Client: The target is a polyhydroxyalkanoic acid system protein from Planctomycetia: MMIRWGRCLCCLGEDGRMPEFKTEVAHELGRDQAVDRLKEFVDQVQNQFQGQLDAADGAWAGHVLDFSLEASGVSITGQLIVEETRARVAGKLPLMALPMRGMIERQIAQQLQTALG

The starting nanobody, numbered sequentially along the chain, is: QVQLVESGGGLVQAGASLRLSCAASGSISSNYFNAMGWYRQAPGKQRELVAAISVDDGVTNYADSVKGRFTISRDRAKNMVYLQMNSLKPEDTAVYYCNFLSFYGFGISNSWGQGTQVTVSS

A model of the two together, with the target as the first chain:
């Protein structure tokens, strides 16, 4: 199995059915300061919710965080991309969450604004 | 800590209708983002979403295979969700599971019922 390609052939059928979510917020910190703020925020979230998640993975590559959250059989994946004047999140939700996508996007935006403000 | 109890399953002929009910009880908060819905699992197949509804605003989502035949609805006062299943087909045969999904901050809570069997004979 080749990890770089990211998928087992037996699992390909389900990835195409997960709905997308996306949101963004403006900031005036510049990219490097915003990354520092968001690293602290992500650390705080991980510490605060450590016992409530079955798995929480995140890897920063410069100004991009790749994340994956799993709890109670639910998986949420995506990227947080930090830019000079904005931070953007895009990812995948379980189908069960699709009716709540708009509310979830607004909550994420609110949390990012708080962390960057 | 939400408990779910399904009812309304049974054996019916192709073309018939059934109505499934799911009662939710326990710690349900309007401060959370809550959805209820139905999954089904046929023998030898993966569990698949059938329909979901946002508890607060009633926005729905359906699997393509059931659009136009199944309708999900909720009764907020009774913490109930219903699945009206019309024009049933043999391929709808499965155990149907009620699901309650909540998001609170960055926490996720996911509760399942025990399942109710729906069998559609040709």
């Amino acid at each position: 199995m080749m990890i770089r390609w990211g998928r087992c052939l037996c699992c390909l059928g389900e990835d195409g059915r997960m709905p997308e979510f996306k949101t963004e917020v403006a900031h005036e910190l510049g990219r490097d300061q915003a990354v520092d703020r968001l690293k602290e925020f992500v650390d705080q979230v991980q510490n605060q919710f450590q016992g409530q998640l079955d798995a929480a993975d995140g890897a920063w590559a410069g100004h991009v965080l790749d994340f994956s959250l799993e709890a109670s059989g639910v998986s949420i994946t995506g990227q947080l991309i930090v830019e000079e004047t904005r931070a953007r999140v895009a990812g995948k939700l379980p189908l069960m969450a699709l009716p709540m996508r708009g509310m979830i996007e607004r909550q994420i935006a609110q949390q990012l604004q708080t962390a960057l403000g | 800590q939400v408990q779910l109890v399904e009812s309304g399953g049974g054996l019916v002929q192709a073309g018939a209708s059934l109505r499934l009910s799911c009662a939710a009880s326990g710690s349900i908060s309007s401060n959370y983002f809550n959805a209820m819905g139905w999954y089904r699992q046929a023998p030898g197949k993966q569990r698949e979403l059938v329909a979901a509804i946002s508890v607060d605003d009633g926005v729905t989502n359906y699997a393509d295979s059931v659009k136009g035949r199944f309708t999900i609805s909720r009764d907020r006062a009774k913490n109930m969700v219903y699945l009206q299943m019309n024009s049933l087909k043999p391929e709808d045969t499965a155990v149907y599971y009620c699901n309650f999904l909540s998001f609170y901050g960055f926490g996720i809570s996911n509760s399942w019922g025990q399942g109710t069997q729906v069998t559609v004979s040709s």

Consultant: All structures and outcomes here are computed predictions, unverified by measurement.

Client: Does binding get worse or better with G37→M?

Consultant: Much worse, most likely. G37 in CDR1 only grazes the target's M96. Methionine reaches the target's M100, but the nanobody docks differently, which suggests too little room for a long side chain. The starting design remains the incumbent.

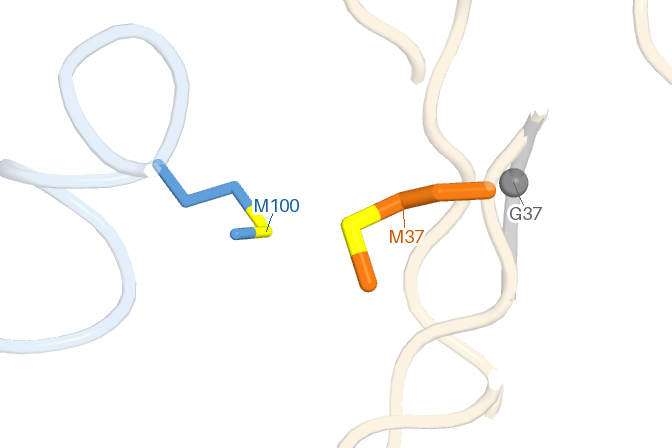
G37→M by the target's M100, with the old binder overlaid on the new pose; in close-ups, old side chains are gray, new ones orange and target residues blue. Each close-up shows one of several predicted models, with close polar atoms joined by dashes; the description keeps to bonds found in a majority of the models.

Client: Tell me if T60→I compromises binding.

Consultant: Yes, predicted binding is compromised, so we keep threonine. T60 in CDR2 brushes the target's P99, while isoleucine makes no lasting contact. So small a difference doesn't really explain the decline.

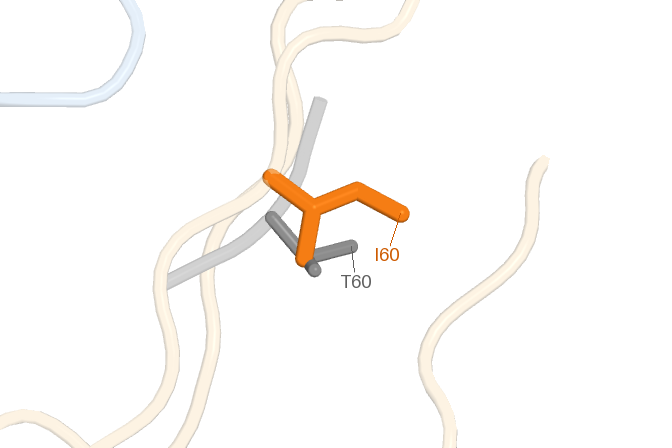
T60→I, with no target residue near enough to draw.

Client: Does N61→D/F103→A cost us anything in binding?

Consultant: Yes, a large loss is predicted, and the mutant has no reliable pose. In the incumbent, N61 in CDR2 lies against the target's L98 and P99, and F103 in CDR3 against its I76, A97, M100 and I104. Adding charge beside a nonpolar surface or removing the aromatic ring could each hurt; their effects can't be separated.

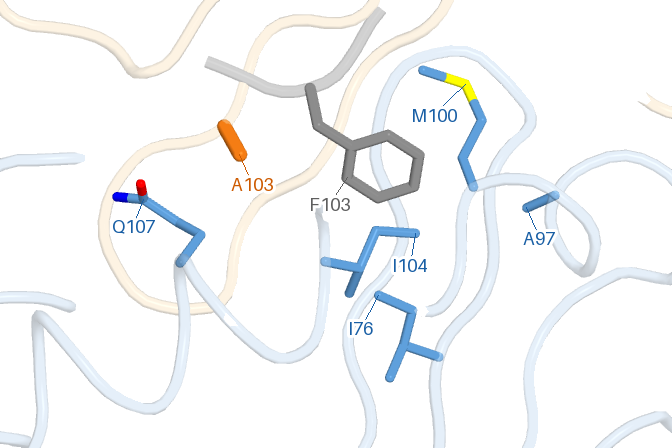
F103→A with the target's I76, A97, M100, I104 and Q107.

Client: Does L101→E/Y104→D reduce affinity?

Consultant: Yes, predicted affinity falls sharply, and no convincing complex emerges. In CDR3, L101 rests on the target's M96, A97 and M100, while Y104 hydrogen-bonds to its Q52. Burying a carboxylate on such a greasy patch is usually costly, though losing the tyrosine may matter too.

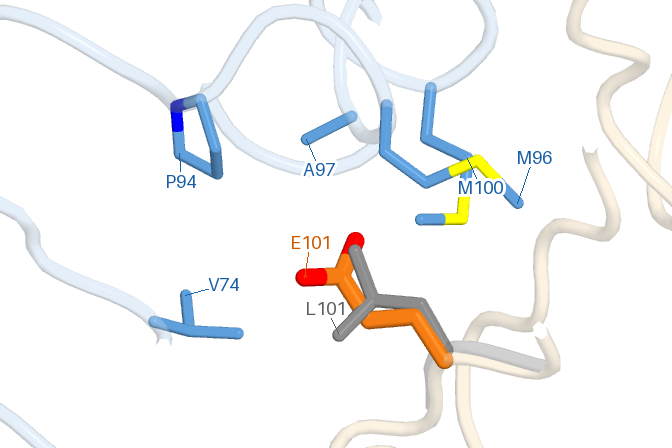
L101→E overlaid on the earlier pose, near the target's V74, M96, A97 and M100.

Client: Estimate whether F33→P improves, impairs or maintains binding.

Consultant: It likely improves it. F33 in CDR1 sits against the target's helical M103, I104 and Q107. Proline keeps these partners and adds M100, although the binder's N61 loses the target's L98. The compact ring may fit the helix more closely or stiffen the loop. This mutant becomes the incumbent.

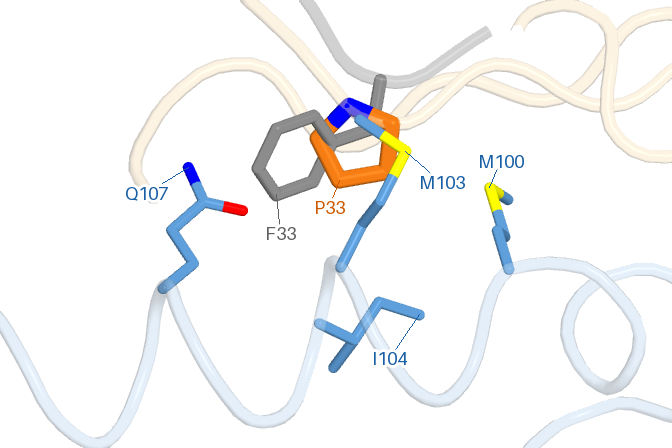
F33→P against the target's M100, M103, I104 and Q107.

Client: Would S54→A tighten or loosen the grip?

Consultant: Neither, likely. The CDR2 serine touches the target's P99, and alanine touches both P99 and M100. The hydroxyl seems dispensable, but removing it brings no clear benefit, so serine stays.

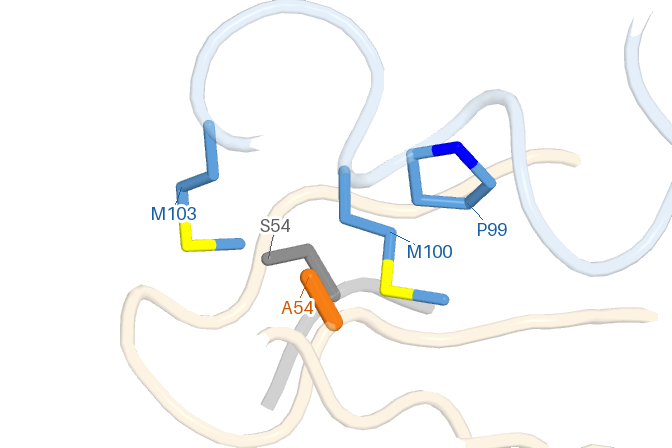
S54→A beside the target's P99, M100 and M103.

Client: Is binding worse or better with G37→W/N110→S?

Consultant: Worse, most likely, so neither is kept. Tryptophan reaches the target's V74 and M100. In CDR3, N110 contacts the target's V74 and hydrogen-bonds to its S72 backbone; serine instead bonds to the target's D54 and S72. The pose shifts, separating the binder's P33 from the target's M100 and I104, and the binder's Y39 from M96. Bulk at 37 is again a suspect, but serine may contribute.

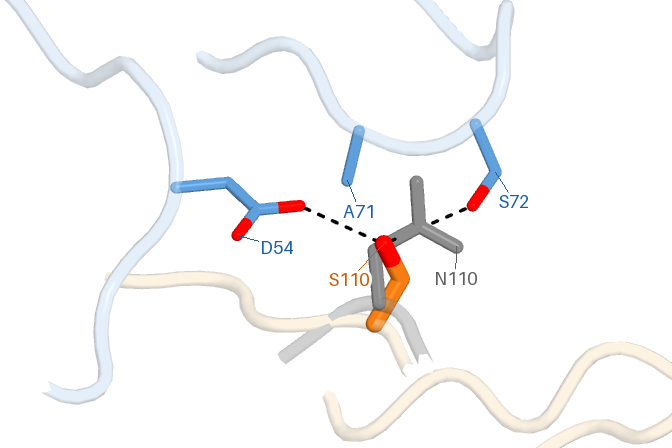
N110→S near the target's D54, A71 and S72, with the old binder overlaid on the new pose.

Client: Tell me if V59→L compromises binding.

Consultant: It doesn't; it is predicted to strengthen it. Both side chains at this CDR2 position lean on the target's P99, and the binder's N61 now regains the target's L98. Leucine's longer reach may cover the proline ring better. We carry it forward with P33.

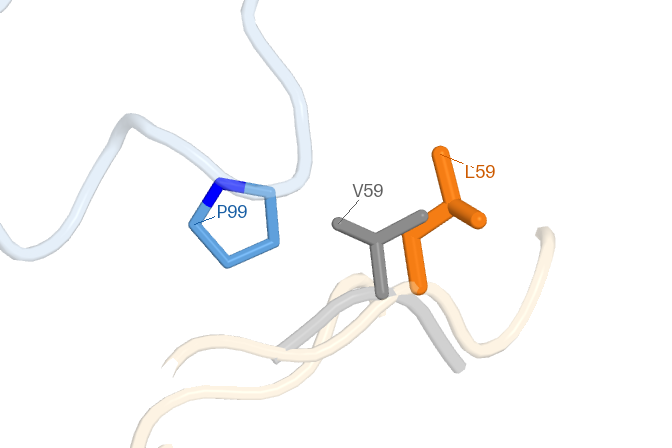
V59→L next to the target's P99.

Client: Does L101→W cost us any binding?

Consultant: Yes, a great deal in the prediction. Tryptophan keeps the target's A97 and M100 but trades M96 for V74. The nanobody shifts, and its A52 and L59 come off the target's P99. Hydrophobicity alone seems insufficient here: the large ring may displace CDR2. Leucine stays.

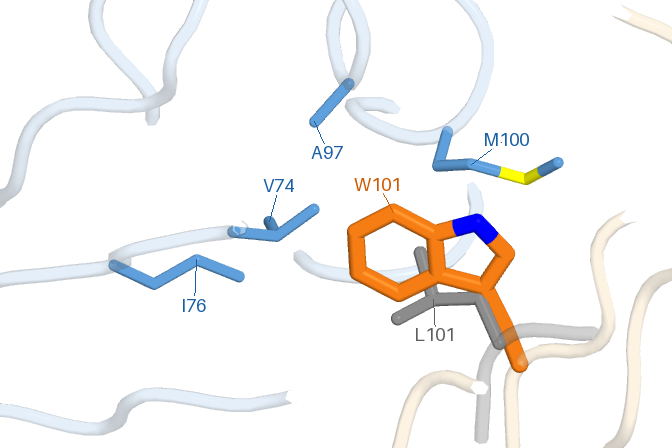
L101→W among the target's V74, I76, A97 and M100, with the old binder overlaid on the new pose.

Client: Does N34→I reduce affinity?

Consultant: Yes, predicted affinity drops steeply, leaving no dependable pose. N34 in CDR1 hardly meets the target's M100, so contacts don't account for this. Asparagine may support a loop shape that branched isoleucine disrupts.

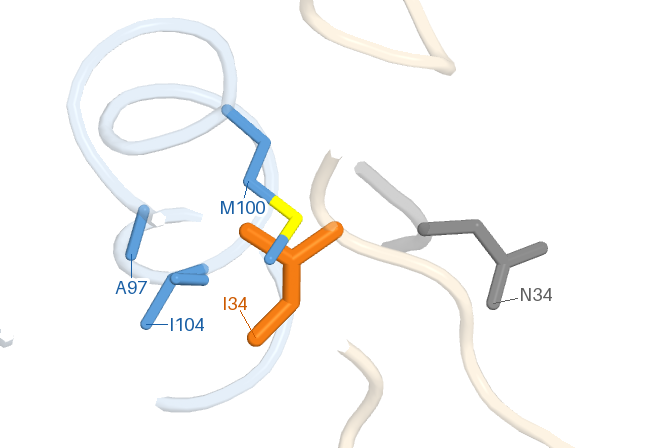
N34→I overlaid on the earlier pose, near the target's A97, M100 and I104.

Client: What is your estimate for L59→F: improved, impaired or maintained binding?

Consultant: Likely maintained. Phenylalanine covers the target's P99 just as leucine does. The site apparently accepts a larger hydrophobe without rewarding it, so the incumbent keeps leucine.

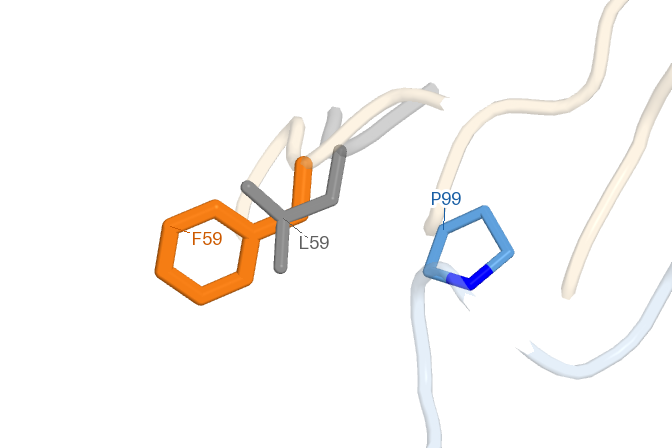
L59→F beside the target's P99.

Client: Would P33→E tighten or loosen the grip?

Consultant: Loosen it greatly, by prediction. Of proline's target partners, M100, M103, I104 and Q107, glutamate retains only M103. The binder's S54 and D56 also lose hold of that helix. This largely nonpolar face probably suits phenylalanine or proline far better than a charge. P33 stays.

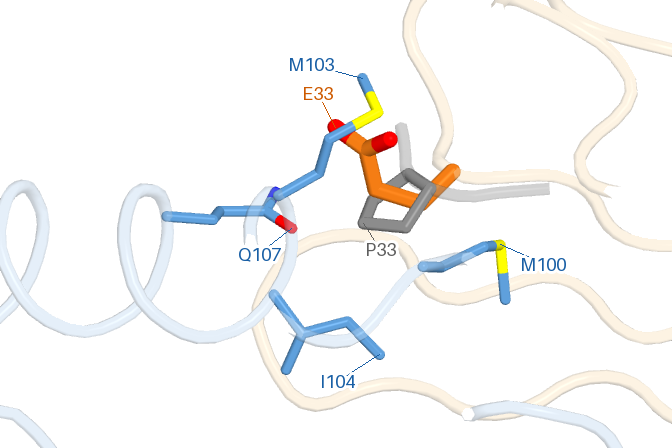
P33→E with the target's M100, M103, I104 and Q107.

Client: Does binding get worse or better with A35→K?

Consultant: Far worse, most likely, with no trustworthy pose. A35 in CDR1 tucks against the target's M100, a space that plausibly accommodates neither lysine's length nor its charge.

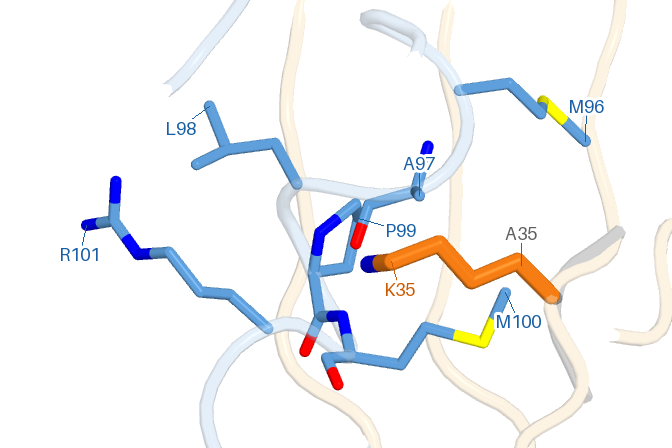
A35→K overlaid on the earlier pose, near the target's M96 through R101.

Client: Tell me if A52→P/N110→A compromises binding.

Consultant: It doesn't; predicted binding strengthens. Proline in CDR2 keeps alanine's contacts with the target's M96 and P99. A110 lies against the target's A71 and V74 and hydrogen-bonds to S72 through its own backbone, so the asparagine side chain appears unnecessary.

The pose shifts: the binder's Y32, F103 and Y104 gain the target's Q107, I108 and Q111, respectively. Meanwhile, the binder's P33 and F103 leave M100, and its N61 leaves P99. Neither substitution can be credited alone, and both join the incumbent.

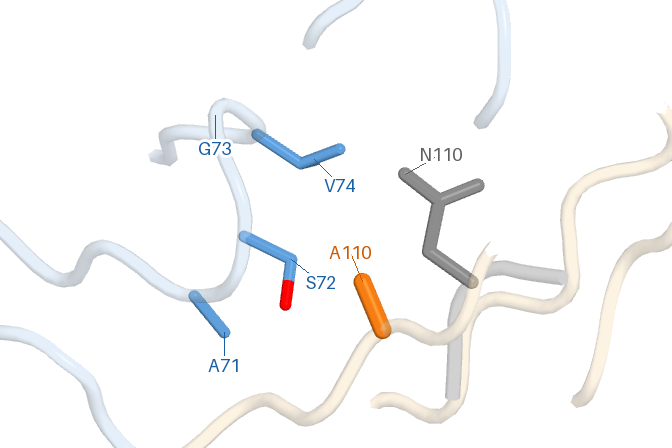
N110→A by the target's A71, S72, G73 and V74.

Client: Does D56→R cost us anything?

Consultant: No cost is predicted; binding holds. Either residue at this CDR2 position touches the target's M103. The binder's D57 gains that contact too, while its L59 loses P99. Tolerance of a charge reversal suggests a site partly exposed to water. We keep aspartate.

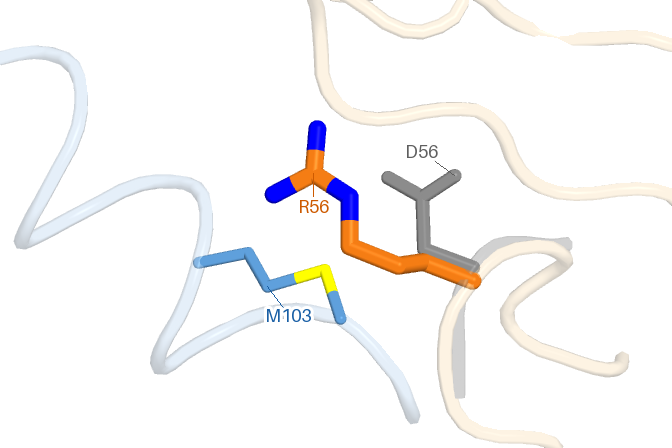
D56→R next to the target's M103.

Client: Does G107→L reduce affinity?

Consultant: Yes, predicted affinity decreases greatly. G107 in CDR3 skims the target's V45, L53 and L69; leucine presses against them and F49. Elsewhere, however, the binder's Y32, S54 and L101 lose the target's Q107, M100 and A97, respectively. Even among hydrophobic neighbors, the loop may need glycine's small size or backbone freedom.

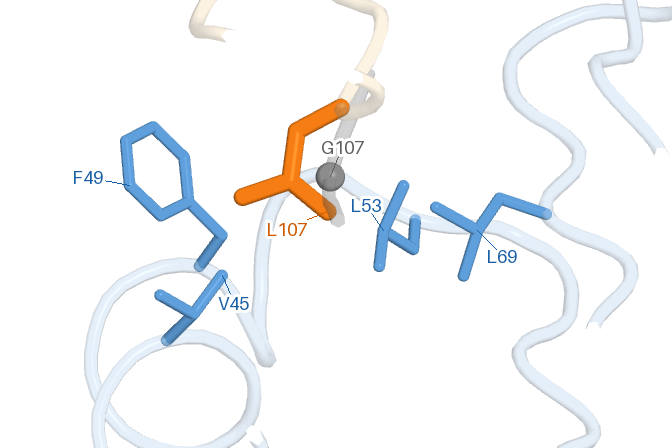
G107→L among the target's V45, F49, L53 and L69.

Client: Which design is best overall?

Consultant: The one carrying F33→P/A52→P/V59→L/N110→A. It has a confidently modelled interface and is predicted to bind far better than the start: QVQLVESGGGLVQAGASLRLSCAASGSISSNYPNAMGWYRQAPGKQRELVAPISVDDGLTNYADSVKGRFTISRDRAKNMVYLQMNSLKPEDTAVYYCNFLSFYGFGISASWGQGTQVTVSS

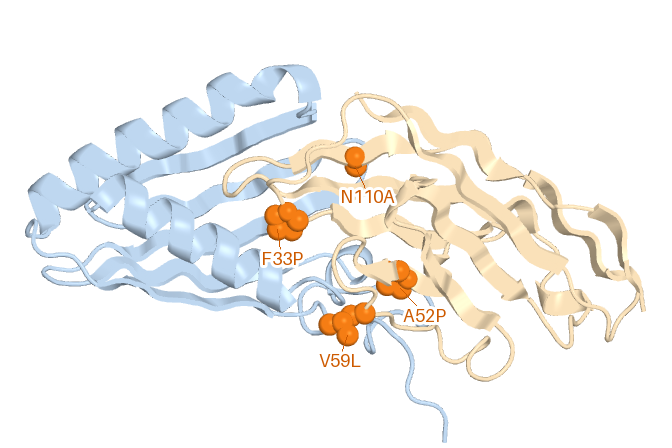
The final complex, with the target pale blue, the binder pale orange and side chains that differ from the start as orange spheres.

Client: What does this target want from a binder?

Consultant: The predictions favor closely fitted, mostly nonpolar side chains. The target's stretch from L95 to I108 is held by compact P33, A35 and P52, medium-sized L59 and L101, aromatic F103, and framework Y39 and L49. Phenylalanine serves about as well as leucine at 59.

The binder's Y104 and F106 cover the target's aromatic F49, F41 and F67. Its I108 and A110 meet the region from L69 to I76, with backbone hydrogen bonding at the target's S72. Several of these binder positions were never varied alone, so their preferences are less certain.

On the binder, the predictions favor keeping N34, T60 and the glycines at 37 and 107, while 54 and 56 allow some variation. They argue against glutamate at 33, lysine at 35, tryptophan at 101 and, more tentatively, acidic residues at 61, 101 or 104 and alanine at 103. Above all, they discourage bulk that makes a local contact while unsettling the rest of the interface.